# A nanobody against CcmL, round by round

How do you hold on to a surface where greasy side chains, charged groups and hydrogen-bonding backbone lie side by side? Covering the hydrocarbon releases water, but any polar group buried along with it needs a new partner. That is the problem a nanobody faces on CcmL, the carboxysome shell vertex protein of Thermosynechococcus vestitus. Every structure and outcome here is computed, and none is measured.

Here is the target: MKIARVCGTVTSTQKEDTLTGVKFLVLQYLGEDGEFLPDYEVAADTVGAGQDEWVLVSRGSAARHIINGTDKPIDAAVVAIIDTVSRDNYLLYSKRTQY

And here is the starting nanobody: EVQLVESGGGVVQPGGSLRLSCAASGFTFSDLDMHWVRQAPGKGPEWVSSIFAEIEWKLYADSVKGRFTISRDNSKNTLYLQMNSLRPEDTALYYCARTNPLLFGNFLQLTGLYYSSQGTLVTVSS

Predicted structure:
């Protein structure tokens, strides 16, 4: 499992027929030092996560997915929206403090 | 064989506390991220909390924040959930889970988690 933040959605004029109703998000993964990594990755959204939300991501065997008429292997799914992240009673993230 | 056995459920009044335990066997417990998932009567599964193995980050859903605390004891292969300030809406069957490969086809397979088939029942009633 990985922690990530939502950086955007996949927007397309073409629909993916193989995974009807599956939405895709653009993510940045959280590194071990608590900083987001520079690379962006795509994941299937099973929970309806929005911009700037932190999410729990499952990686591994995933269905291949075609986006904008190109083959793109998608090996990740967003499985939960995170409200808080802590470590040894240290609060790393809280959704409420974003506002 | 992989086994996850939950215990510590019961009947409690609103505002009460319970501590759930999950005994793990058949895999290297300390290497895997662990999770709590609950299912209320007539509802689908809800992710509650996770604890990561490598960095020991503790993650909570909005519905339980500030009330529940996840922990693990790798020397005992045991996962815990301390539940405080319990509410009637916390009534559910609670499962511990480990990280599994992502599969499509149903919610449990899409979450990438493996559950025991039994769970432990928590009932919060006035």
């Amino acid at each position: 499992m990985k922690i990530a933040r939502v950086c955007g959605t996949v927007t397309s004029t073409q629909k993916e027929d193989t995974l009807t109703g599956v939405k895709f998000l653009v993510l940045q993964y959280l590194g071990e030092d608590g900083e987001f990594l520079p690379d962006y990755e795509v994941a299937a959204d099973t929970v309806g996560a929005g911009q700037d939300e932190w999410v729990l991501v499952s990686r591994g065997s995933a269905a291949r997915h075609i986006i904008n008429g190109t083959d793109k292997p998608i090996d990740a799914a967003v499985v939960a929206i995170i409200d808080t992240v802590s470590r040894d009673n240290y609060l790393l993230y809280s959704k409420r403090t974003q506002y | 064989e992989v086994q996850l056995v939950e215990s510590g459920g019961g009947v409690v009044q609103p505002g009460g506390s319970l501590r759930l335990s999950c005994a793990a066997s058949g895999f290297t417990f300390s290497d895997l991220d662990m999770h709590w998932v609950r299912q209320a009567p007539g509802k689908g599964p809800e992710w509650v909390s996770s604890i990561f193995a490598e960095i020991e980050w503790k993650l909570y859903a909005d519905s339980v924040k500030g009330r529940f605390t996840i922990s693990r004891d790798n020397s005992k292969n045991t996962l815990y959930l301390q539940m405080n300030s319990l509410r009637p809406e916390d009534t559910a069957l609670y499962y511990c889970a480990r990280t599994n490969p992502l599969l499509f086809g149903n919610f449990l397979q899409l979450t990438g988690l493996y559950y025991s088939s039994q769970g432990t029942l928590v009932t919060v009633s006035s």

Numbering is sequential along each chain and follows no antibody scheme.

Let's get our bearings. Binder K58 and Y60 pair their backbone with the target strand carrying D83, T84 and S86. Binder W47, F52, W57 and L59 cover a patch that includes target I3, L56, I82 and V85, and binder K65 forms a salt bridge with target D83. Each round alters the working design, our best so far, and is compared with it.

## Round 1: W57Y/T99L

For W57Y/T99L, predicted affinity falls. Beforehand, binder W57 lies against target I3, L30, V85, R87 and L92, and binder T99 touches target M1. The variant cannot be placed reliably. Tyrosine may cover too little of that surface, but either substitution could be responsible, and we keep the start.

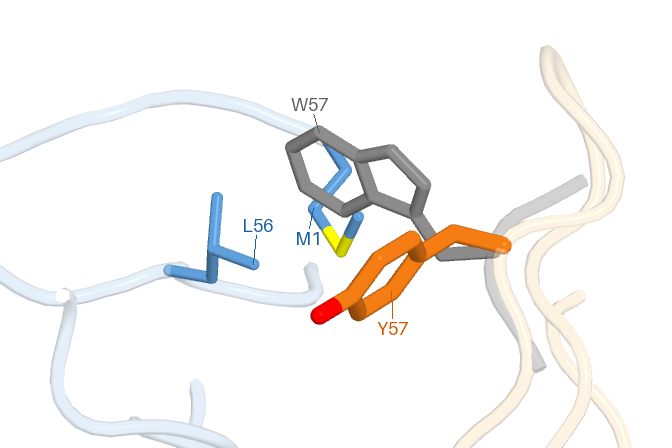
W57Y near target M1 and L56, with the old binder laid onto the new pose, the old side chain gray, the new one orange and target residues blue. Only one of the repeated predictions is pictured each time, with dashes for its possible hydrogen bonds; the text follows the consensus of the predictions, so the two can differ.

## Round 2: E56N/L102Q/T111Y

In the model, E56N/L102Q/T111Y appears neutral for binding. Binder N56 replaces a like-charge encounter with target D88 by a hydrogen bond. Binder Q102 trades target A77 for a backbone hydrogen bond to S61, and binder Y111 settles on target T46 and V79. Burying polar groups may cost what the new bonds repay. Nothing is carried forward.

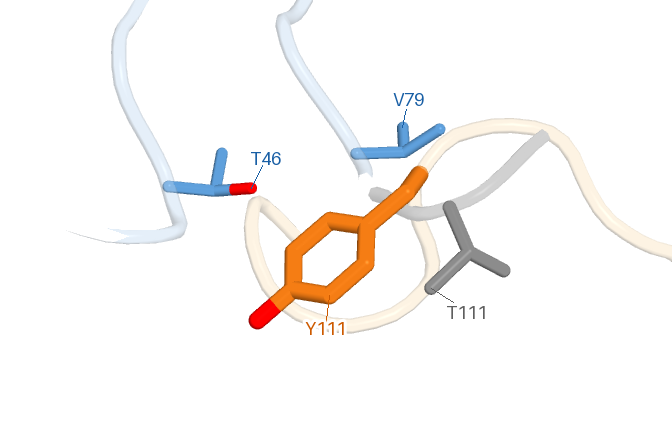
T111Y with target T46 and V79.

## Round 3: L102Y/L110I

Under L102Y/L110I, interaction with the target is expected to be essentially unaffected. Binder I110, unlike the leucine, engages target T46, V79 and S58, while binder Y102 lets go of target A77. Gain and loss plausibly cancel, and the start stands.

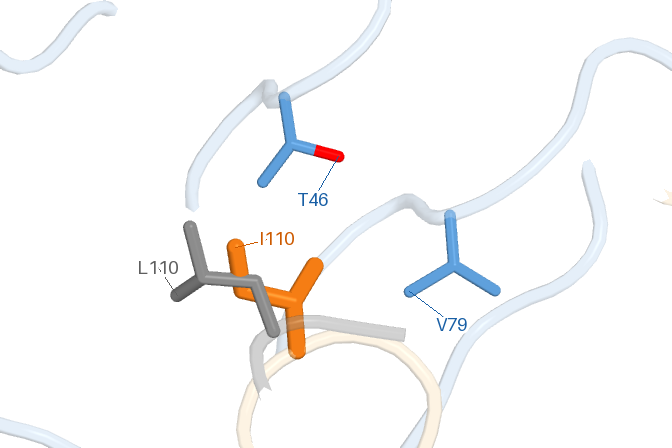
L110I with target T46 and V79.

## Round 4: W57M/L102N

According to the prediction, W57M/L102N makes the binder worse at holding the target. No dependable arrangement emerges, so we drop the pair. Methionine is hydrophobic, but its flexible chain may be a poor substitute for a broad, rigid ring. Binder L102, which touches target A77, is also replaced.

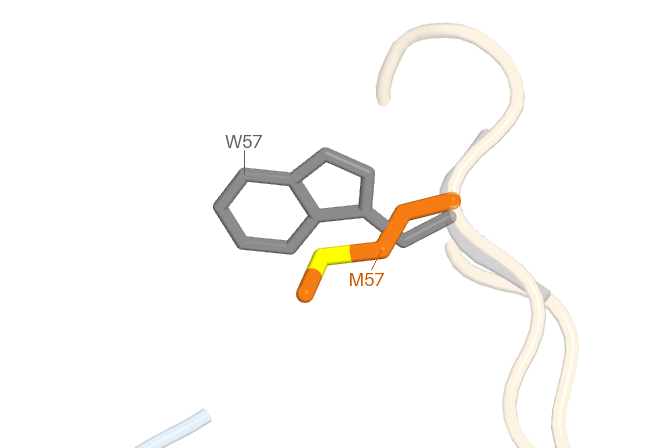
W57M, with the old binder laid onto the new pose.

## Round 5: W57M/F104Y

For W57M/F104Y, computed affinity drops below the working design's. Again the binder's placement is uncertain, and we keep the start. Notice that binder F104 has no stable target contact to lose, which strengthens our suspicion that the missing tryptophan matters.

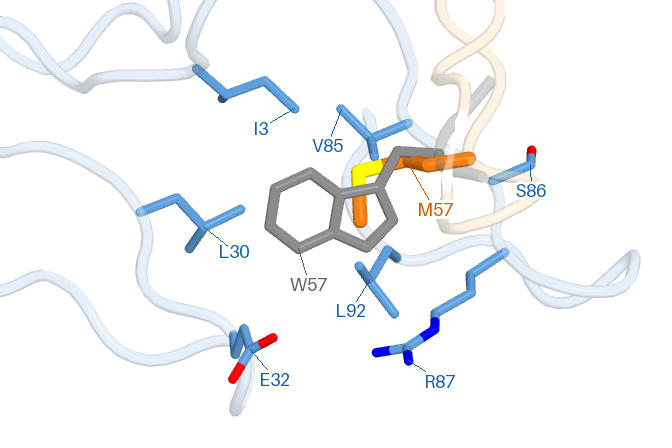
W57M with target I3, L30, E32, V85, S86, R87 and L92.

## Round 6: H35V/F52W/I55Q

As modelled, H35V/F52W/I55Q appears to compromise binding. Originally, binder H35 touches target M1, binder F52 covers target M1, K2, I3 and L56, and binder I55 rests on target E32 and R87. Tryptophan might crowd position 52, but without a trustworthy structure we cannot assign blame. We keep none of them.

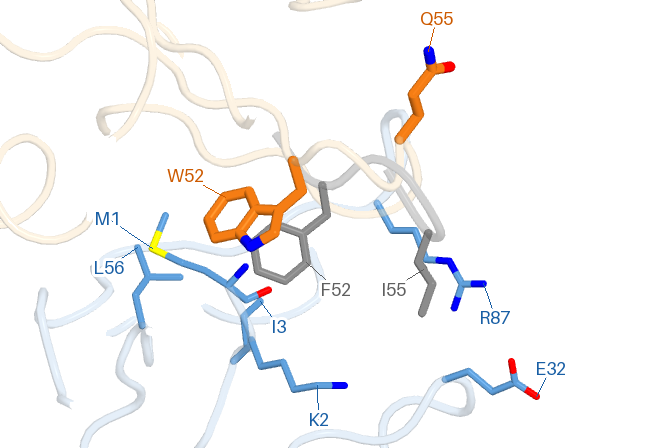
F52W and I55Q with target M1, K2, I3, E32, L56 and R87.

## Round 7: K58Y/L113W

Under K58Y/L113W, the interaction is predicted to be favoured. Binder position 58 keeps its backbone hydrogen bond with target S86. Binder W113 retains the leucine's contact with target M1 and also reaches V79. Extra hydrophobic burial could explain the gain, though removing the lysine may contribute. This becomes the working design.

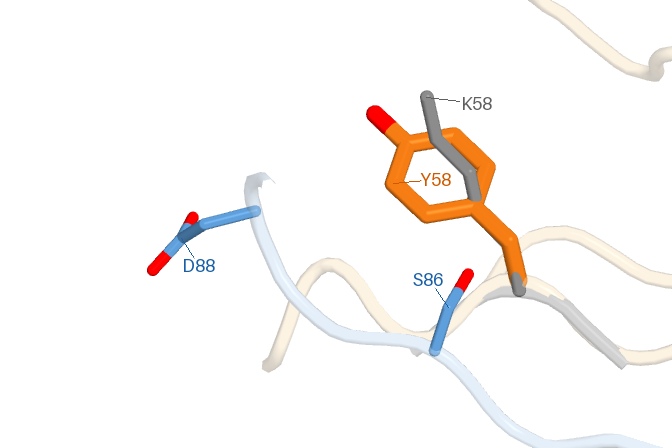
K58Y with target S86 and D88.

## Round 8: Y58L/L108R

The prediction is that Y58L/L108R leaves the binder worse at holding CcmL. The backbone bond to target S86 survives, and neither residue at binder position 108 engages the target steadily. The contacts don't explain the loss, and we set the pair aside.

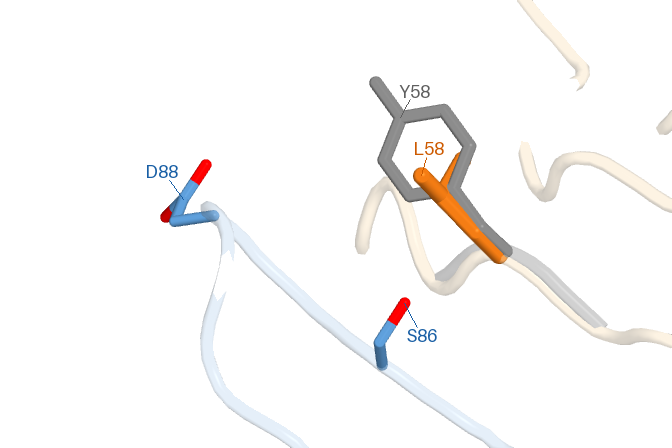
Y58L with target S86 and D88.

## Round 9: Y58L/L103D/G105V

For Y58L/L103D/G105V, predicted affinity rises. Binder L58 again preserves the bond to target S86, while binder positions 103 and 105 make no lasting contact before or after. Valine might stiffen the loop and aspartate might suit an exposed position, but that is conjecture. All three substitutions go forward.

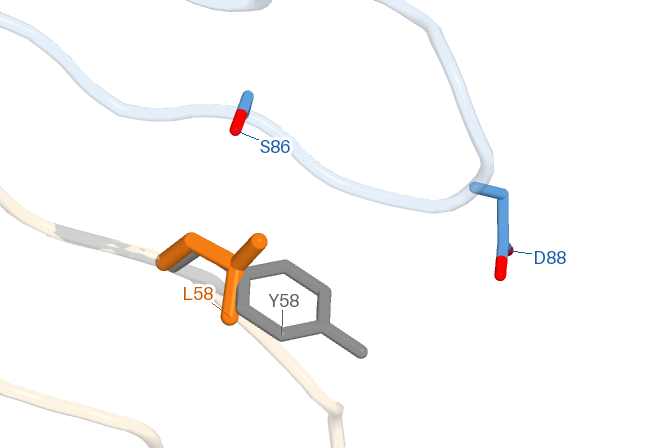
Y58L beside target S86 and D88.

## Round 10: L32Y/F52L/I55G

In the calculation, L32Y/F52L/I55G appears to weaken binding. Binder L52 keeps only target I3 from the phenylalanine's neighbours. Binder G55 makes a backbone hydrogen bond to target R87 but loses the packing against E32 and R87. Binder position 32 stays disengaged. The whole nanobody shifts, perhaps because nearby side chains shrink together, and we leave this variant behind.

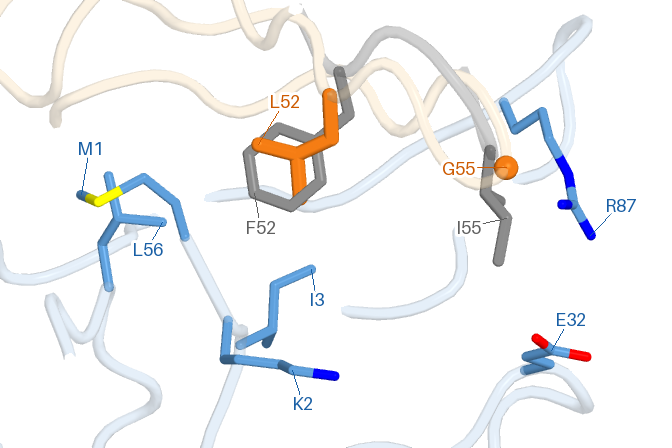
F52L and I55G with target M1, K2, I3, E32, L56 and R87.

## Round 11: F52L/L108R

With F52L/L108R, interaction with the target is expected to be favoured. Binder L52 again touches only target I3, but now binder E54 forms a salt bridge with target K2, and binder L59 reaches target L56. Removing the ring may let these neighbours settle in. Binder R108 merely grazes target T46 and V47.

We carry both forward. Each has already appeared in a losing combination, so context seems to matter.

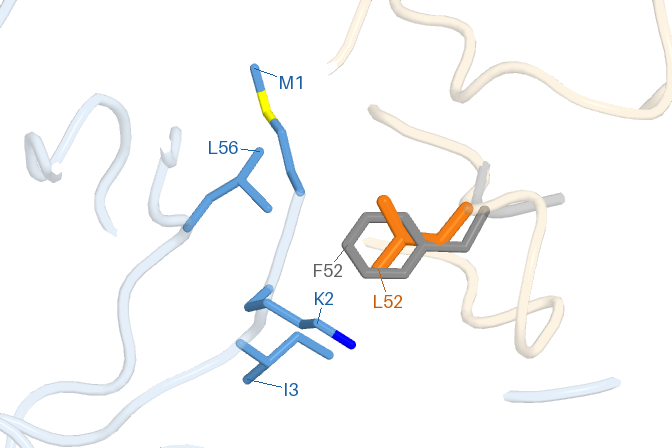
F52L with target M1, K2, I3 and L56.

## Round 12: W57H/F104W/R108M

According to the prediction, W57H/F104W/R108M makes the binder far worse at holding the target. In the working design, which we keep, W57 spans target I3, V85, S86, R87, Y90 and L92, and binder F104 touches target A62. The variant finds no convincing position. The smaller, more polar histidine is our likeliest suspect, though it comes with two other substitutions.

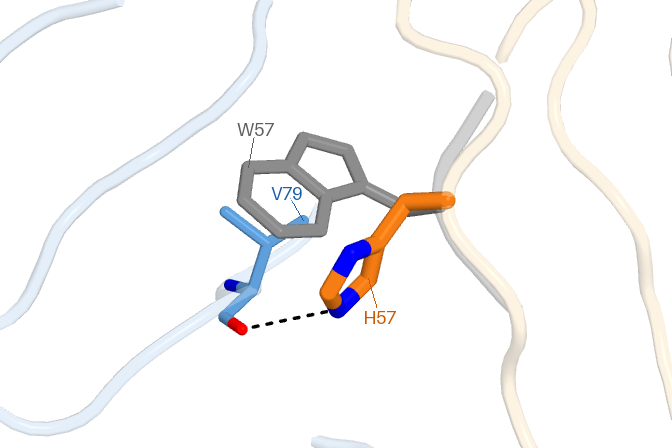
W57H with target V79, the old binder laid onto the new pose.

## Round 13: E56G/L102N/V105F

For E56G/L102N/V105F, computed affinity stays about level. Glycine removes a negative charge near target D88, and binder D103 and F104 gain backbone bonds with target R59. Against that, the salt bridge to target K2 goes, and binder F105 lacks the contact with target V79 that valine makes in the current working design. It looks like an even trade, and we don't adopt it.

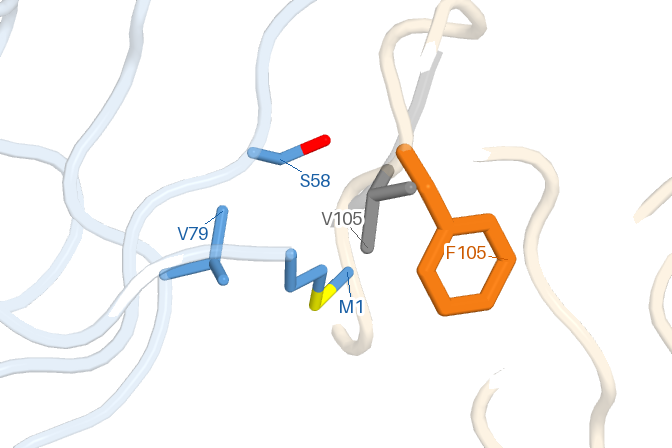
V105F with target M1, S58 and V79.

## Round 14: W57N/T99L

As modelled, W57N/T99L appears to compromise binding severely. No reliable complex results, and the working design stands. Small, polar asparagine presumably cannot replace tryptophan against target I3, V85 and L92. As in round 1, though, replacing binder T99 beside target M1 may share the blame.

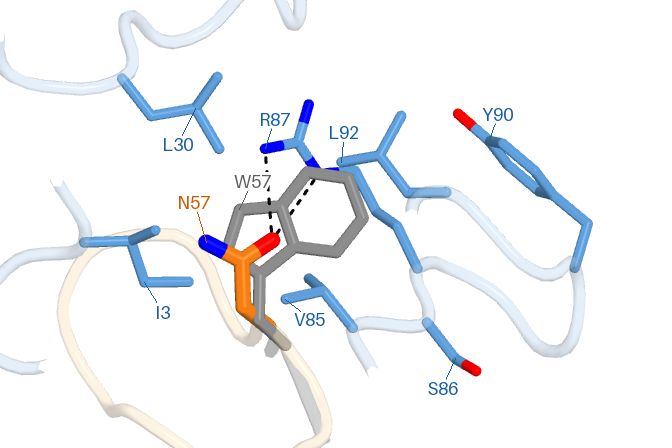
W57N with target I3, L30, V85, S86, R87, Y90 and L92.

## Round 15: I55Y/L59I/V105I

Under I55Y/L59I/V105I, the predicted interaction is largely unaffected. Binder I59 meets target I3, L56, I82 and V85 just as leucine does, suggesting that either shape fits. Binder Y55 still leans on target E32, while binder I105 loses the valine's contacts. We keep the working design.

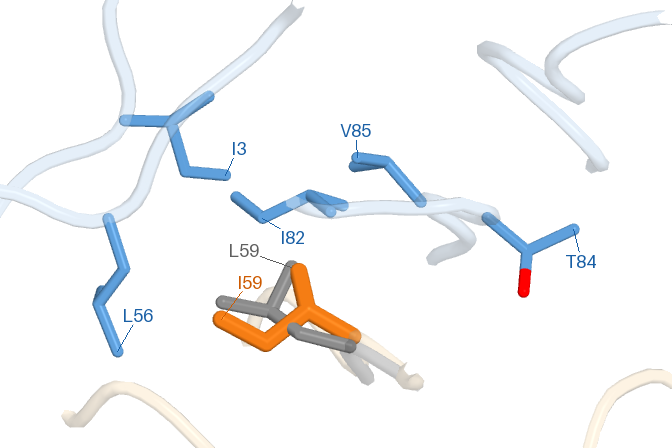
L59I with target I3, L56, I82, T84 and V85.

## Round 16: I55S/L58I/R108G

By the prediction, I55S/L58I/R108G loosens the binder's hold. Binder S55 exchanges packing on target E32 and R87 for a backbone bond to R87. Binder I58 keeps its hydrogen bond with target S86 but no longer nestles against it, and binder G108 gives up only glancing contact. Thinner packing and a lost salt bridge to target K2 may explain the drop. We discard all three.

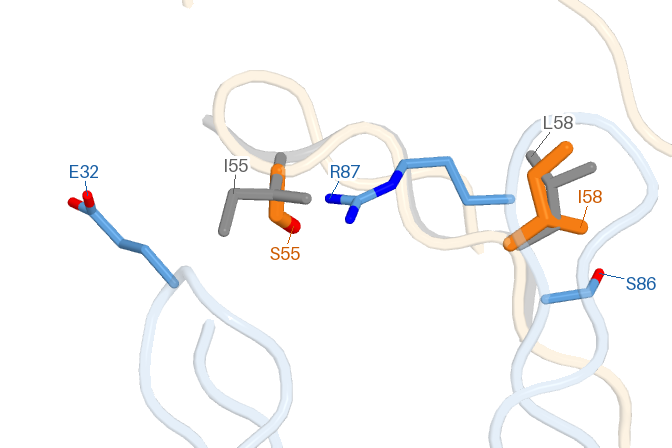
L58I and I55S with target E32, S86 and R87.

## Round 17: P101Y/F107M

For P101Y/F107M, modelled affinity holds roughly level. Binder Y101 picks up target A62, while binder M107 loses the phenylalanine's contact with target M1 and V79. New backbone bonds from binder N100 and L102 to target S58 suggest that the loop rearranges to compensate. Neither substitution is kept.

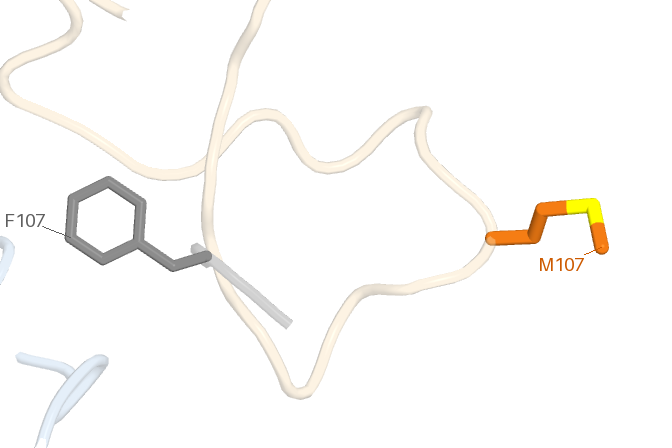
F107M, with the old binder laid onto the new pose.

## Round 18: I55G/E56G/W113F

In the model, I55G/E56G/W113F appears to impair binding. Binder G55 again gives up packing on target E32 and R87, and binder W47 comes away from target L56 and A80. By now binder position 113 has no steady contact with either ring in place. Adjacent glycines may leave the segment before binder W57 too flexible. The working design stays.

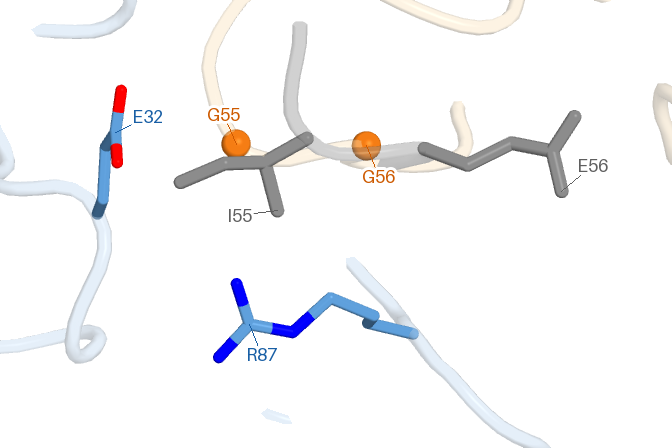
I55G and E56G with target E32 and R87.

## Round 19: I55E/P101Q

Under I55E/P101Q, the interaction is expected to be about the same. Binder E55 brings a like charge up to target E32, yet still rests against it and adds a backbone bond to target R87. Binder Q101 meets target S61. Side-chain reach may matter more than charge at position 55. We adopt neither substitution.

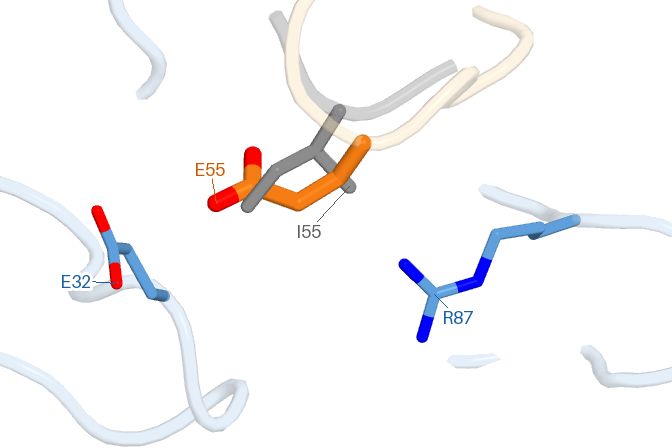
I55E with target E32 and R87.

## What this target wants

The best design overall comes from round 11 and carries F52L/K58L/L103D/G105V/L108R/L113W relative to the start. It is predicted to bind far better than the start, with moderate confidence in the modelled interface.

Here is its sequence: EVQLVESGGGVVQPGGSLRLSCAASGFTFSDLDMHWVRQAPGKGPEWVSSILAEIEWLLYADSVKGRFTISRDNSKNTLYLQMNSLRPEDTALYYCARTNPLDFVNFRQLTGWYYSSQGTLVTVSS

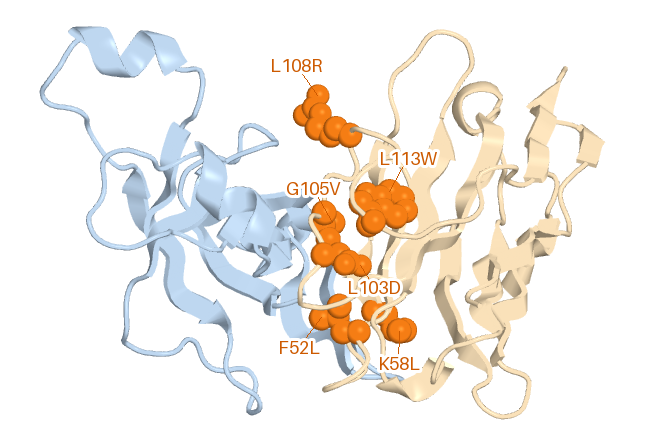
The whole final complex, with the target pale blue, the binder pale orange and side chains that differ from the start as orange spheres.

The predictions favour backbone pairing flanked by hydrophobic packing. Binder L58 and Y60 hydrogen-bond along target D83 to S86, while binder W47 and a branched aliphatic residue at 59 cover the patch around target L56 and I82. Above all, they favour tryptophan at binder position 57. Every variant replacing it loses a reliable pose, although none changes it alone.

At binder position 55, they favour enough side chain to rest against target E32, as isoleucine, tyrosine and glutamate do. Variants with glycine or serine there fare worse, as does the one combination containing glutamine. Leucine suits binder position 52 in a design that retains I55. Salt bridges complete the modelled interface, joining binder E54, D62 and K65 to target K2, R96 and D83 respectively.

The binder's long loop, where V105 and F107 cover target M1 and V79, seems more forgiving, and extra contacts there need not improve predicted binding. What the predictions discourage is replacing W57 or stripping the packing from position 55 nearby.